User: I have a 79-residue minibinder against a response regulator transcription factor from an unclassified Nitrospirota bacterium, possibly just one domain of it. How does the starting design sit?

Target: MSQIRVLLVDDSDMFLKVEERWLSKDPRVQIVGRTDSGQKAVEHVTRLSPDLVLMDVTIADMDGLETARKIKAKPGAPRIVLVTIETDASLRTEAYAIKVDGFLAKAQMSTDLLPLIQRLFPDS

Starting binder: DEDEEEILEEVDEEVEDEEARRELRKEFRDIFRAIRRKKKLDDVAMKYFLRLPELNIDEEDIDIFLKLYFKVQAKKRKR

Modelled complex:
Amino acid sequence: MSQIRVLLVDDSDMFLKVEERWLSKDPRVQIVGRTDSGQKAVEHVTRLSPDLVLMDVTIADMDGLETARKIKAKPGAPRIVLVTIETDASLRTEAYAIKVDGFLAKAQMSTDLLPLIQRLFPDS
Amino acid sequence: DEDEEEILEEVDEEVEDEEARRELRKEFRDIFRAIRRKKKLDDVAMKYFLRLPELNIDEEDIDIFLKLYFKVQAKKRKR
């Protein structure tokens, strides 16, 4: 019985429900926290030790990327998947430089979220 | 409204199922009404999202909703 402990970082209550609905389809997933703040996300990573952080970049534009950078700089960092409404080359370049573990468009959640989790946390 | 008609045309082009198309058109009319009345859009969208199991709506149609919903939000921010 493997648990995937997930922290959600997003300031949209509706989108948090989207994430919760799709994540509930994977019985290994446990949502251990939710926050609307990048700064609180760093604190929650320390306190909750999640395996995966779904991080909304649009909460605070470069702040979400800076939050990801801070989390990745620590030993034993969780996997980080950036979630965004819009993508541009600058965002993708910086996400790549930070070495985040994945990138999701909010409009592709129902088709892309669970396959991404399977890639990052394979069953076998 | 020009933005509203654009969104409704995209619903018509992208959603094949007649019932799903009808429900999604109704949702976006409610969203644009909420914009005009300065209500929170997440509240309107949440009511639709919570009804999806009852509506038996395809996952691909949910992605179309999300695409268009965030497109509307992006247009609202630019105004």

Model: The binder's third helix lays Asp42, Ala45, Met46 and Phe49 along the target's Ser12 to Arg21 stretch. Its fourth helix reaches target Trp22 and Lys25 with Glu59, Val18 with Leu66, Met14 with Tyr69, and the region around Ala107 with Asp63 and Phe70. All structures and binding effects here are computed and would need experimental confirmation.

User: Binder Phe70 rests against target Phe15, Ile85 and Lys106. What's the predicted outcome of Phe70→Tyr?

Model: A large improvement, making this variant the template. Tyr70 touches target Phe15, Lys106 and Ala107, while binder Glu59 trades its salt bridge to target Lys25 for a backbone hydrogen bond with Arg21. A ring with a polar tip may suit this partly polar site, though no hydrogen bond from the hydroxyl appears.

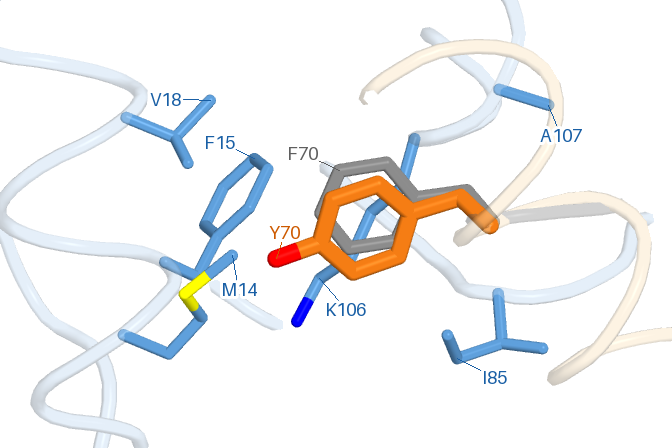
Phe70→Tyr near target Phe15, Lys106 and Ala107, with the old binder overlaid on the new pose, old side chain gray, new orange and target blue. In every panel, a dashed line is a polar contact in that particular model; the text goes by what most predictions agree on, which may be fewer bonds.

User: In the template, Phe49 covers target Lys17, Val18 and Arg21, and Leu50 grazes Lys17. Asp63 pairs with target Arg21 and Lys25, hydrogen-bonds to Trp22 and touches Ser110. Do Phe49→Leu, Leu50→Ala and Asp63→Leu improve complementarity?

Model: No, predicted binding worsens sharply, and no reliable pose emerges. Removing both a broad ring and a well-connected carboxylate probably costs too much, but their shares can't be separated.

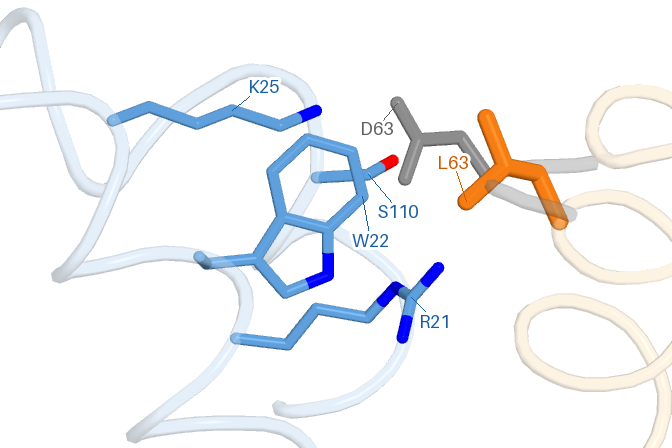
Asp63→Leu beside target Arg21, Trp22, Lys25 and Ser110.

User: Binder Ile62 lies against target Arg21. What's the verdict on Ile62→Asp?

Model: Unfavorable: weaker predicted binding. Asp62 gains a salt bridge to Arg21, but binder Glu59 switches its own from Arg21 to Lys25, and Phe49 loses target Lys17. Another acid may simply compete for the arginine, whose long stem suits a nonpolar neighbor.

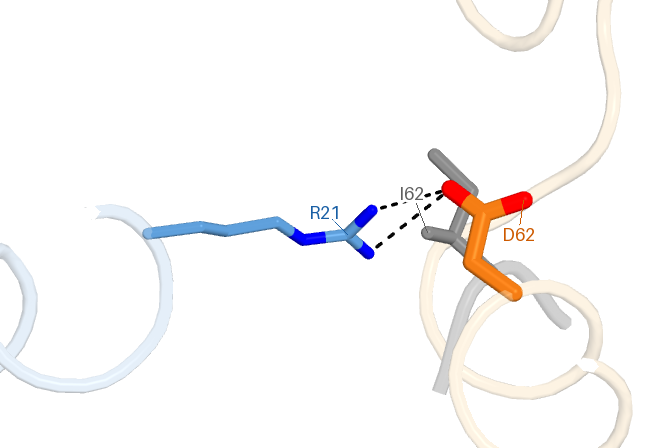
Ile62→Asp next to target Arg21.

User: Take Phe49→Asn, Leu66→Phe and Lys67→Leu. Phe49 spans target Lys17, Val18 and Arg21, Leu66 contacts Val18 and Trp22, and Lys67 brushes Ala107. Which binds more tightly, variant or template?

Model: The template, by a wide predicted margin. The variant has no dependable placement. Asparagine gives up nonpolar surface, and phenylalanine may crowd the space leucine fills.

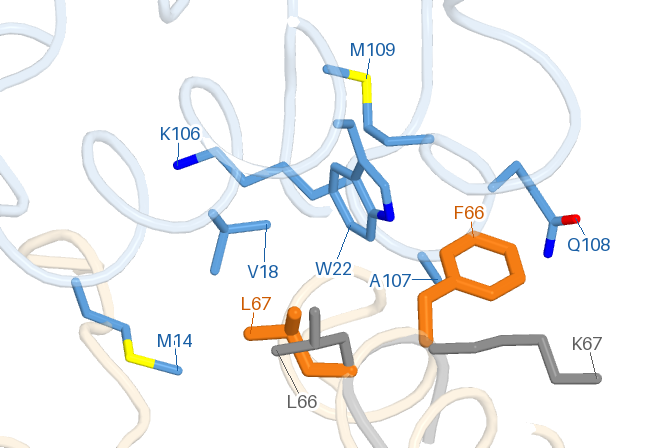
Leu66→Phe and Lys67→Leu near target Val18, Trp22 and Ala107, with the variant overlaid on the earlier pose.

User: Met46 touches target Asp13, Met14 and Lys17, Phe49 sits over Lys17, Val18 and Arg21, and Glu59 bonds with Arg21. What comes of Met46→Lys, Phe49→Trp and Glu59→Asp?

Model: A large reduction in predicted binding. Lys46 pairs with target Asp13 but leaves Met14 and Lys17. Trp49 keeps the same partners, and Asp59 reaches target Arg21, Trp22 and Lys25, while binder Asp63 loses its bonds to those residues. That loss may outweigh the new pairings.

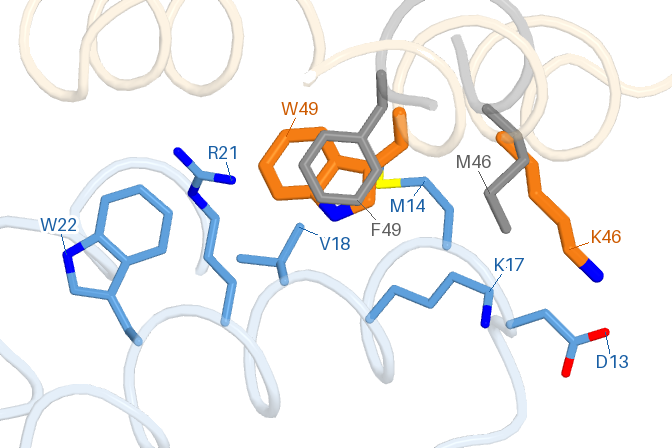
Phe49→Trp and Met46→Lys along target Asp13, Met14, Lys17, Val18 and Arg21.

User: Ala45 meets target Met14, Ile62 meets Arg21, and Leu66 meets Val18 and Trp22. Is the fit better with Ala45→Ile, Ile62→Glu and Leu66→Tyr?

Model: No, computed binding is much worse, and the pose is uncertain. Extra bulk at 45 and 66 may hold the helices off the target, and an acid at 62 has already fared poorly alone.

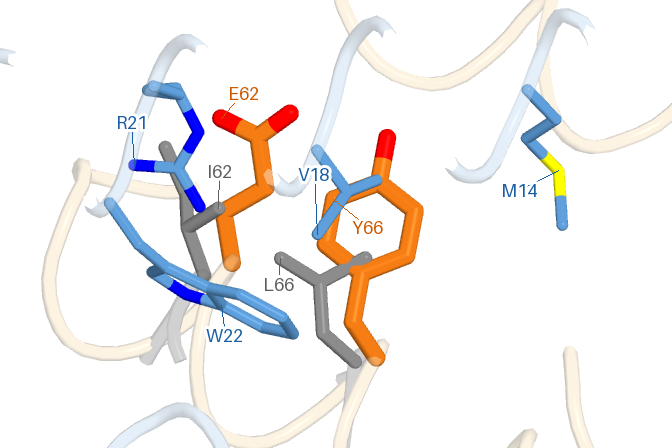
Leu66→Tyr and Ile62→Glu facing target Val18, Arg21 and Trp22.

User: Asp42 hydrogen-bonds to target Ser12 and, like Ala45, touches Met14. Glu59 holds target Arg21. What's the verdict on Asp42→Glu, Ala45→Asp and Glu59→Asp?

Model: Unfavorable: much weaker predicted binding. Glu42 only skims target Asp11, and Asp45 makes no lasting contact. The fourth helix gains contacts, including Asp59 with target Trp22 and Lys25, but binder Met46 and Phe49 both leave Lys17, and Phe49 leaves Arg21. Charge beside nonpolar Met14 plausibly loosens the third helix.

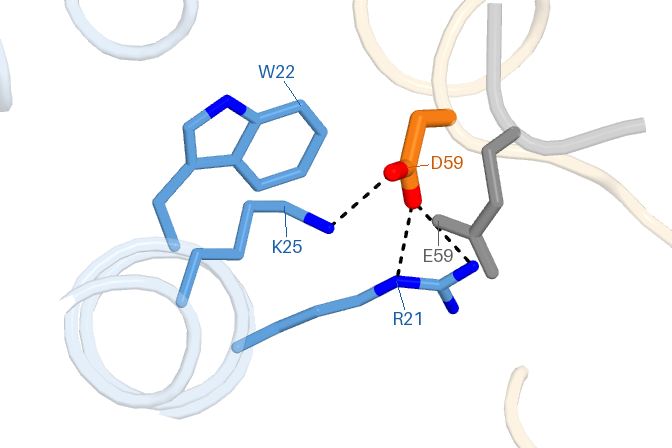
Glu59→Asp near target Arg21, Trp22 and Lys25.

User: Compare the template with Phe49→Leu, Leu66→Lys and Lys71→Arg. Phe49 and Leu66 flank target Val18, and Lys71 hardly reaches Ala107.

Model: The template is predicted to bind far more tightly, and the variant finds no convincing pose. Shrinking the ring while putting a charge against target Val18 and Trp22 likely disrupts the nonpolar center.

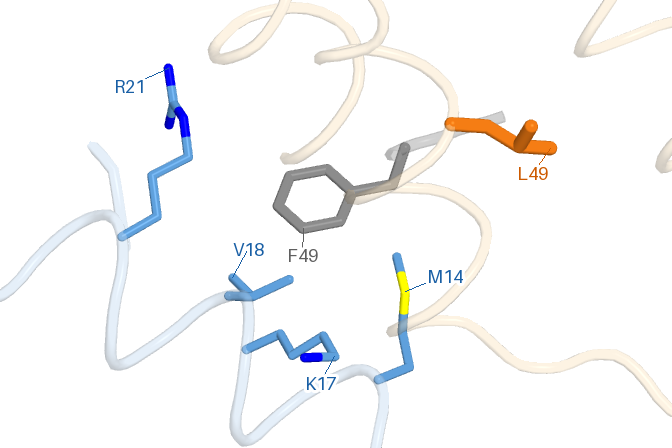
Phe49→Leu by target Lys17, Val18 and Arg21, with the variant overlaid on the earlier pose.

User: Lys67 grazes target Ala107, Arg77 leans on Ile85, and Lys78 brushes Glu86. What's the outcome of Lys67→Ser, Arg77→Ala and Lys78→Arg?

Model: A predicted improvement, and all three changes enter the template. Ser67 hydrogen-bonds to the backbone of target Ala107, and Arg78 forms a salt bridge with Glu86. Ala77 nearly leaves target Ile85, which binder Ala74 now contacts. Turning marginal contacts into specific bonds may explain the gain, though no single change can be credited.

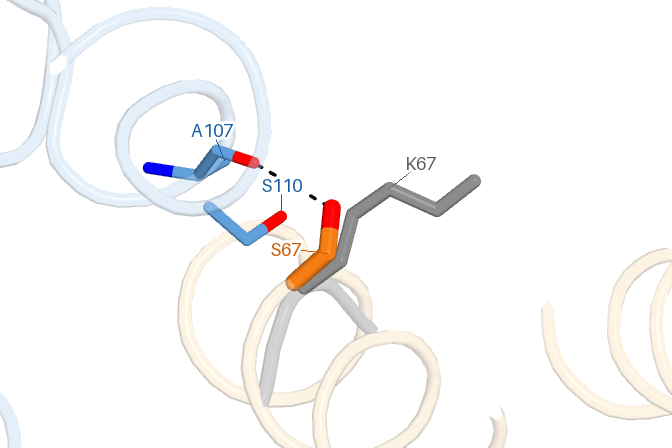
Lys67→Ser beside target Ala107 and Ser110.

User: Met46 now contacts target Met14 and Lys17. Does Met46→Glu improve complementarity?

Model: No, predicted binding is essentially unchanged, so the template stays. Glu46 still touches Met14 and adds a salt bridge to Lys17, while binder Phe49 loses that lysine. The gain and loss may cancel.

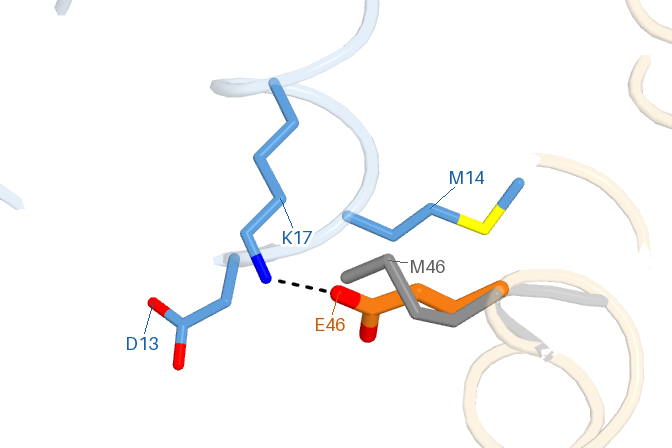
Met46→Glu among target Asp13, Met14 and Lys17.

User: Asp42 engages target Ser12 and Met14, Tyr70 touches Phe15, Ile85, Lys106 and Ala107, and Ala77 skims Ile85. What's the verdict on Asp42→Asn, Tyr70→Phe and Ala77→Gly?

Model: Unfavorable: far weaker in the prediction. Asn42 keeps target Ser12 but loses Met14, Phe70 loses Ile85, and Gly77 only grazes Glu86. Undoing the earlier tyrosine gain is a likely contributor, and glycine may destabilize the helix.

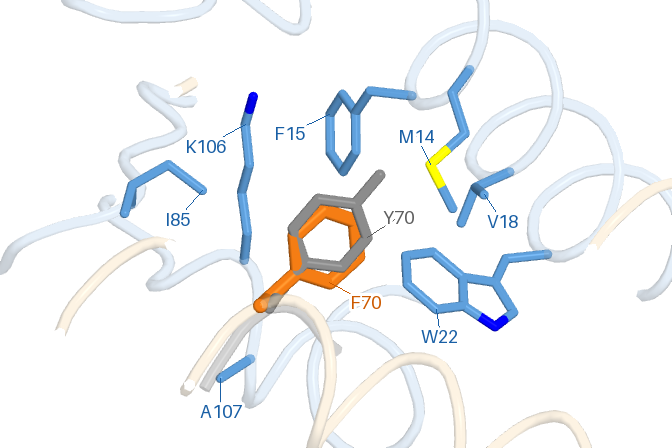
Tyr70→Phe near target Phe15, Ile85, Lys106 and Ala107.

User: Glu27, in the binder's second helix, has no stable target contact. Met46 lies on target Met14 and Lys17, and Glu59 bonds with Arg21. Which binds more tightly, the template or Glu27→Ala, Met46→Glu and Glu59→Asp?

Model: The variant is predicted to, and it becomes the template. Glu46 keeps target Met14 and pairs with Lys17, Asp59 preserves the Arg21 bonds, and Ala27 stays off the interface. Since Met46→Glu alone was neutral, the gain probably involves the other changes or the combination, but the contacts don't explain it.

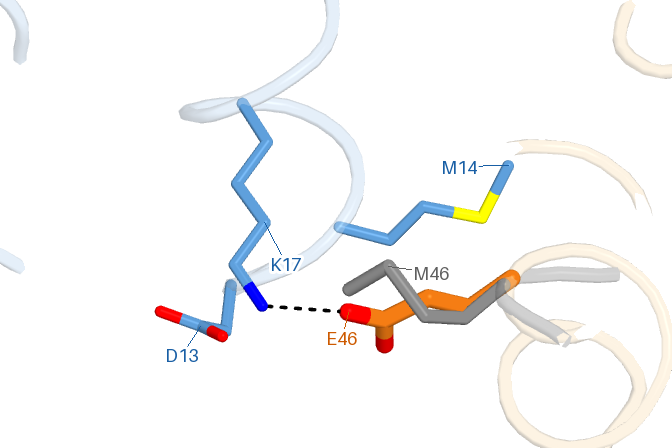
Met46→Glu alongside target Asp13, Met14 and Lys17.

User: Glu46 contacts target Met14 and Lys17, Ser67 bonds to the Ala107 backbone, and Ala74 touches Ile85. What results from Glu46→Phe, Ser67→Ile and Ala74→His?

Model: A steep drop in predicted binding, with no trustworthy pose. The changes remove a charge partner and a hydrogen-bonding hydroxyl, and each adds bulk that may prevent close approach.

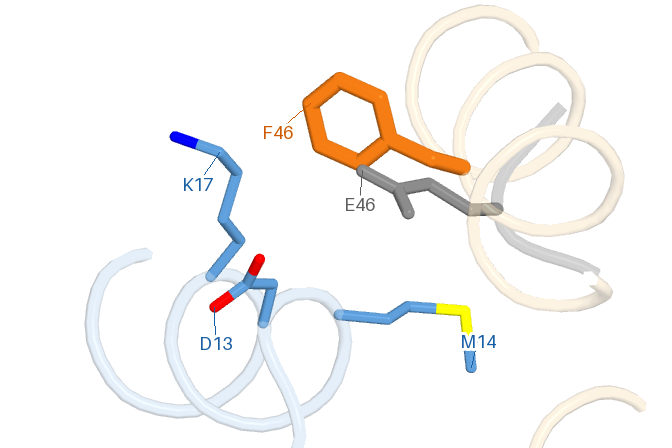
Glu46→Phe by target Asp13, Met14 and Lys17.

User: Ser67 holds the target's Ala107 backbone, while Gln73 and Ala74 rest on Ile85. Do Ser67→Ala, Gln73→Phe and Ala74→Tyr fit better?

Model: No, modelled binding worsens greatly. Ala67 loses the hydrogen bond and only brushes target Ala107 and Ser110. Both rings contact target Ile85, and Tyr74 also reaches Glu86, against which binder Arg78 no longer rests. The added surface apparently doesn't repay those losses.

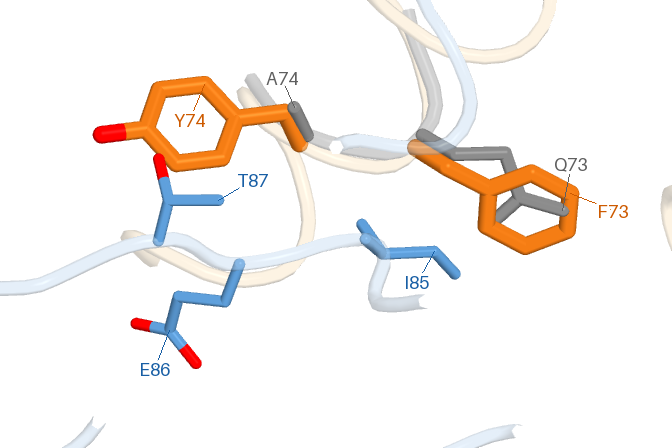
Ala74→Tyr and Gln73→Phe at target Ile85, Glu86 and Thr87.

User: Tyr70 contacts target Phe15, Lys106 and Ala107, Ala74 touches Ile85, and Arg78 pairs with Glu86. What's the verdict on Tyr70→Phe, Ala74→His and Arg78→Gly?

Model: Unfavorable: much weaker expected binding. Phe70 keeps the same partners, His74 hydrogen-bonds to the target's Ile85 backbone, and binder Ser67 gains a bond to target Ser110. But Gly78 gives up the salt bridge, which may matter more, as may the missing tyrosine hydroxyl.

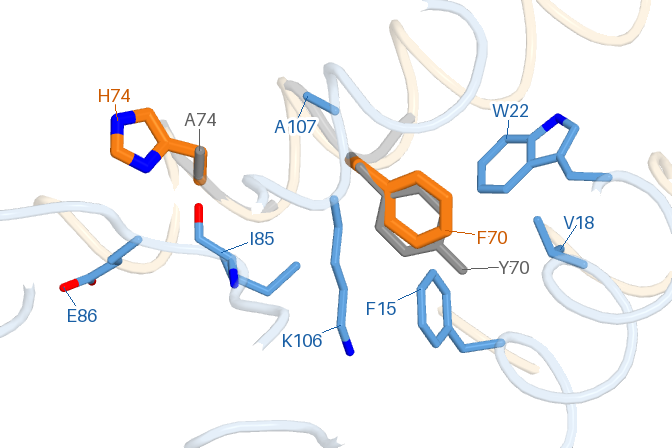
Tyr70→Phe and Ala74→His near target Phe15, Ile85, Glu86, Lys106 and Ala107.

User: Glu46 pairs with target Lys17, Asp59 with Arg21, and Asp63 with Arg21 and Lys25 while bonding to Trp22. How do Glu46→Leu, Asp59→Trp and Asp63→Gln compare with the template?

Model: The template is predicted to bind far more tightly. Leu46 keeps only target Met14 and Gln63 only Ser110. Trp59 spreads over target Arg21, Trp22 and Lys25, but binder Ile62 loses Arg21. Stripping the acids from this positively charged face is the likely cost.

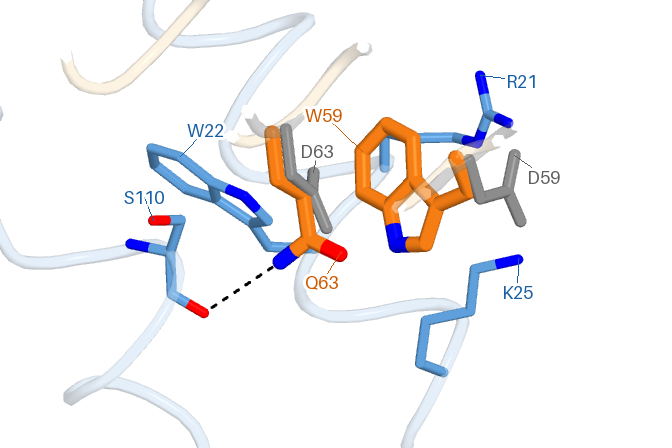
Asp63→Gln and Asp59→Trp against target Arg21, Trp22, Lys25 and Ser110.

User: Which design is best overall?

Model: The template carrying Glu27→Ala, Met46→Glu, Glu59→Asp, Lys67→Ser, Phe70→Tyr, Arg77→Ala and Lys78→Arg. Its predicted binding is far better than the start's, with a confidently modelled interface.

Final binder: DEDEEEILEEVDEEVEDEEARRELRKAFRDIFRAIRRKKKLDDVAEKYFLRLPELNIDDEDIDIFLSLYYKVQAKKARR

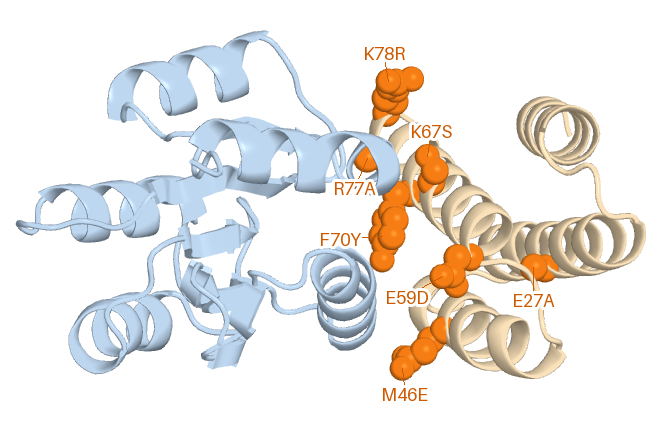
The whole final complex, with the target pale blue, the binder pale orange and side chains that differ from the start as orange spheres.

User: What does this target want from a binder?

Model: The predictions favor a closely fitted nonpolar center: binder Phe49 and Leu66 around target Val18, Ile62 against Arg21, and Ala45 and Tyr69 on Met14. Tyrosine at binder position 70, facing target Phe15, Lys106 and Ala107, is the clearest single gain.

Around that center, they favor binder acids at 59 and 63 for target Arg21 and Lys25, Asp42 for Ser12, Ser67 for the Ala107 backbone, and Arg78 for Glu86. Binder position 46 accepts methionine or glutamate, while Gln73 and a small Ala74 suit target Ile85.

They disfavor an acid at binder position 62, charge or extra bulk at 45 and 66, rings at 74, and replacing Phe49 or Asp63. Apart from the preferences at 46, 62 and 70, these rest on grouped changes or contacts alone and are less certain.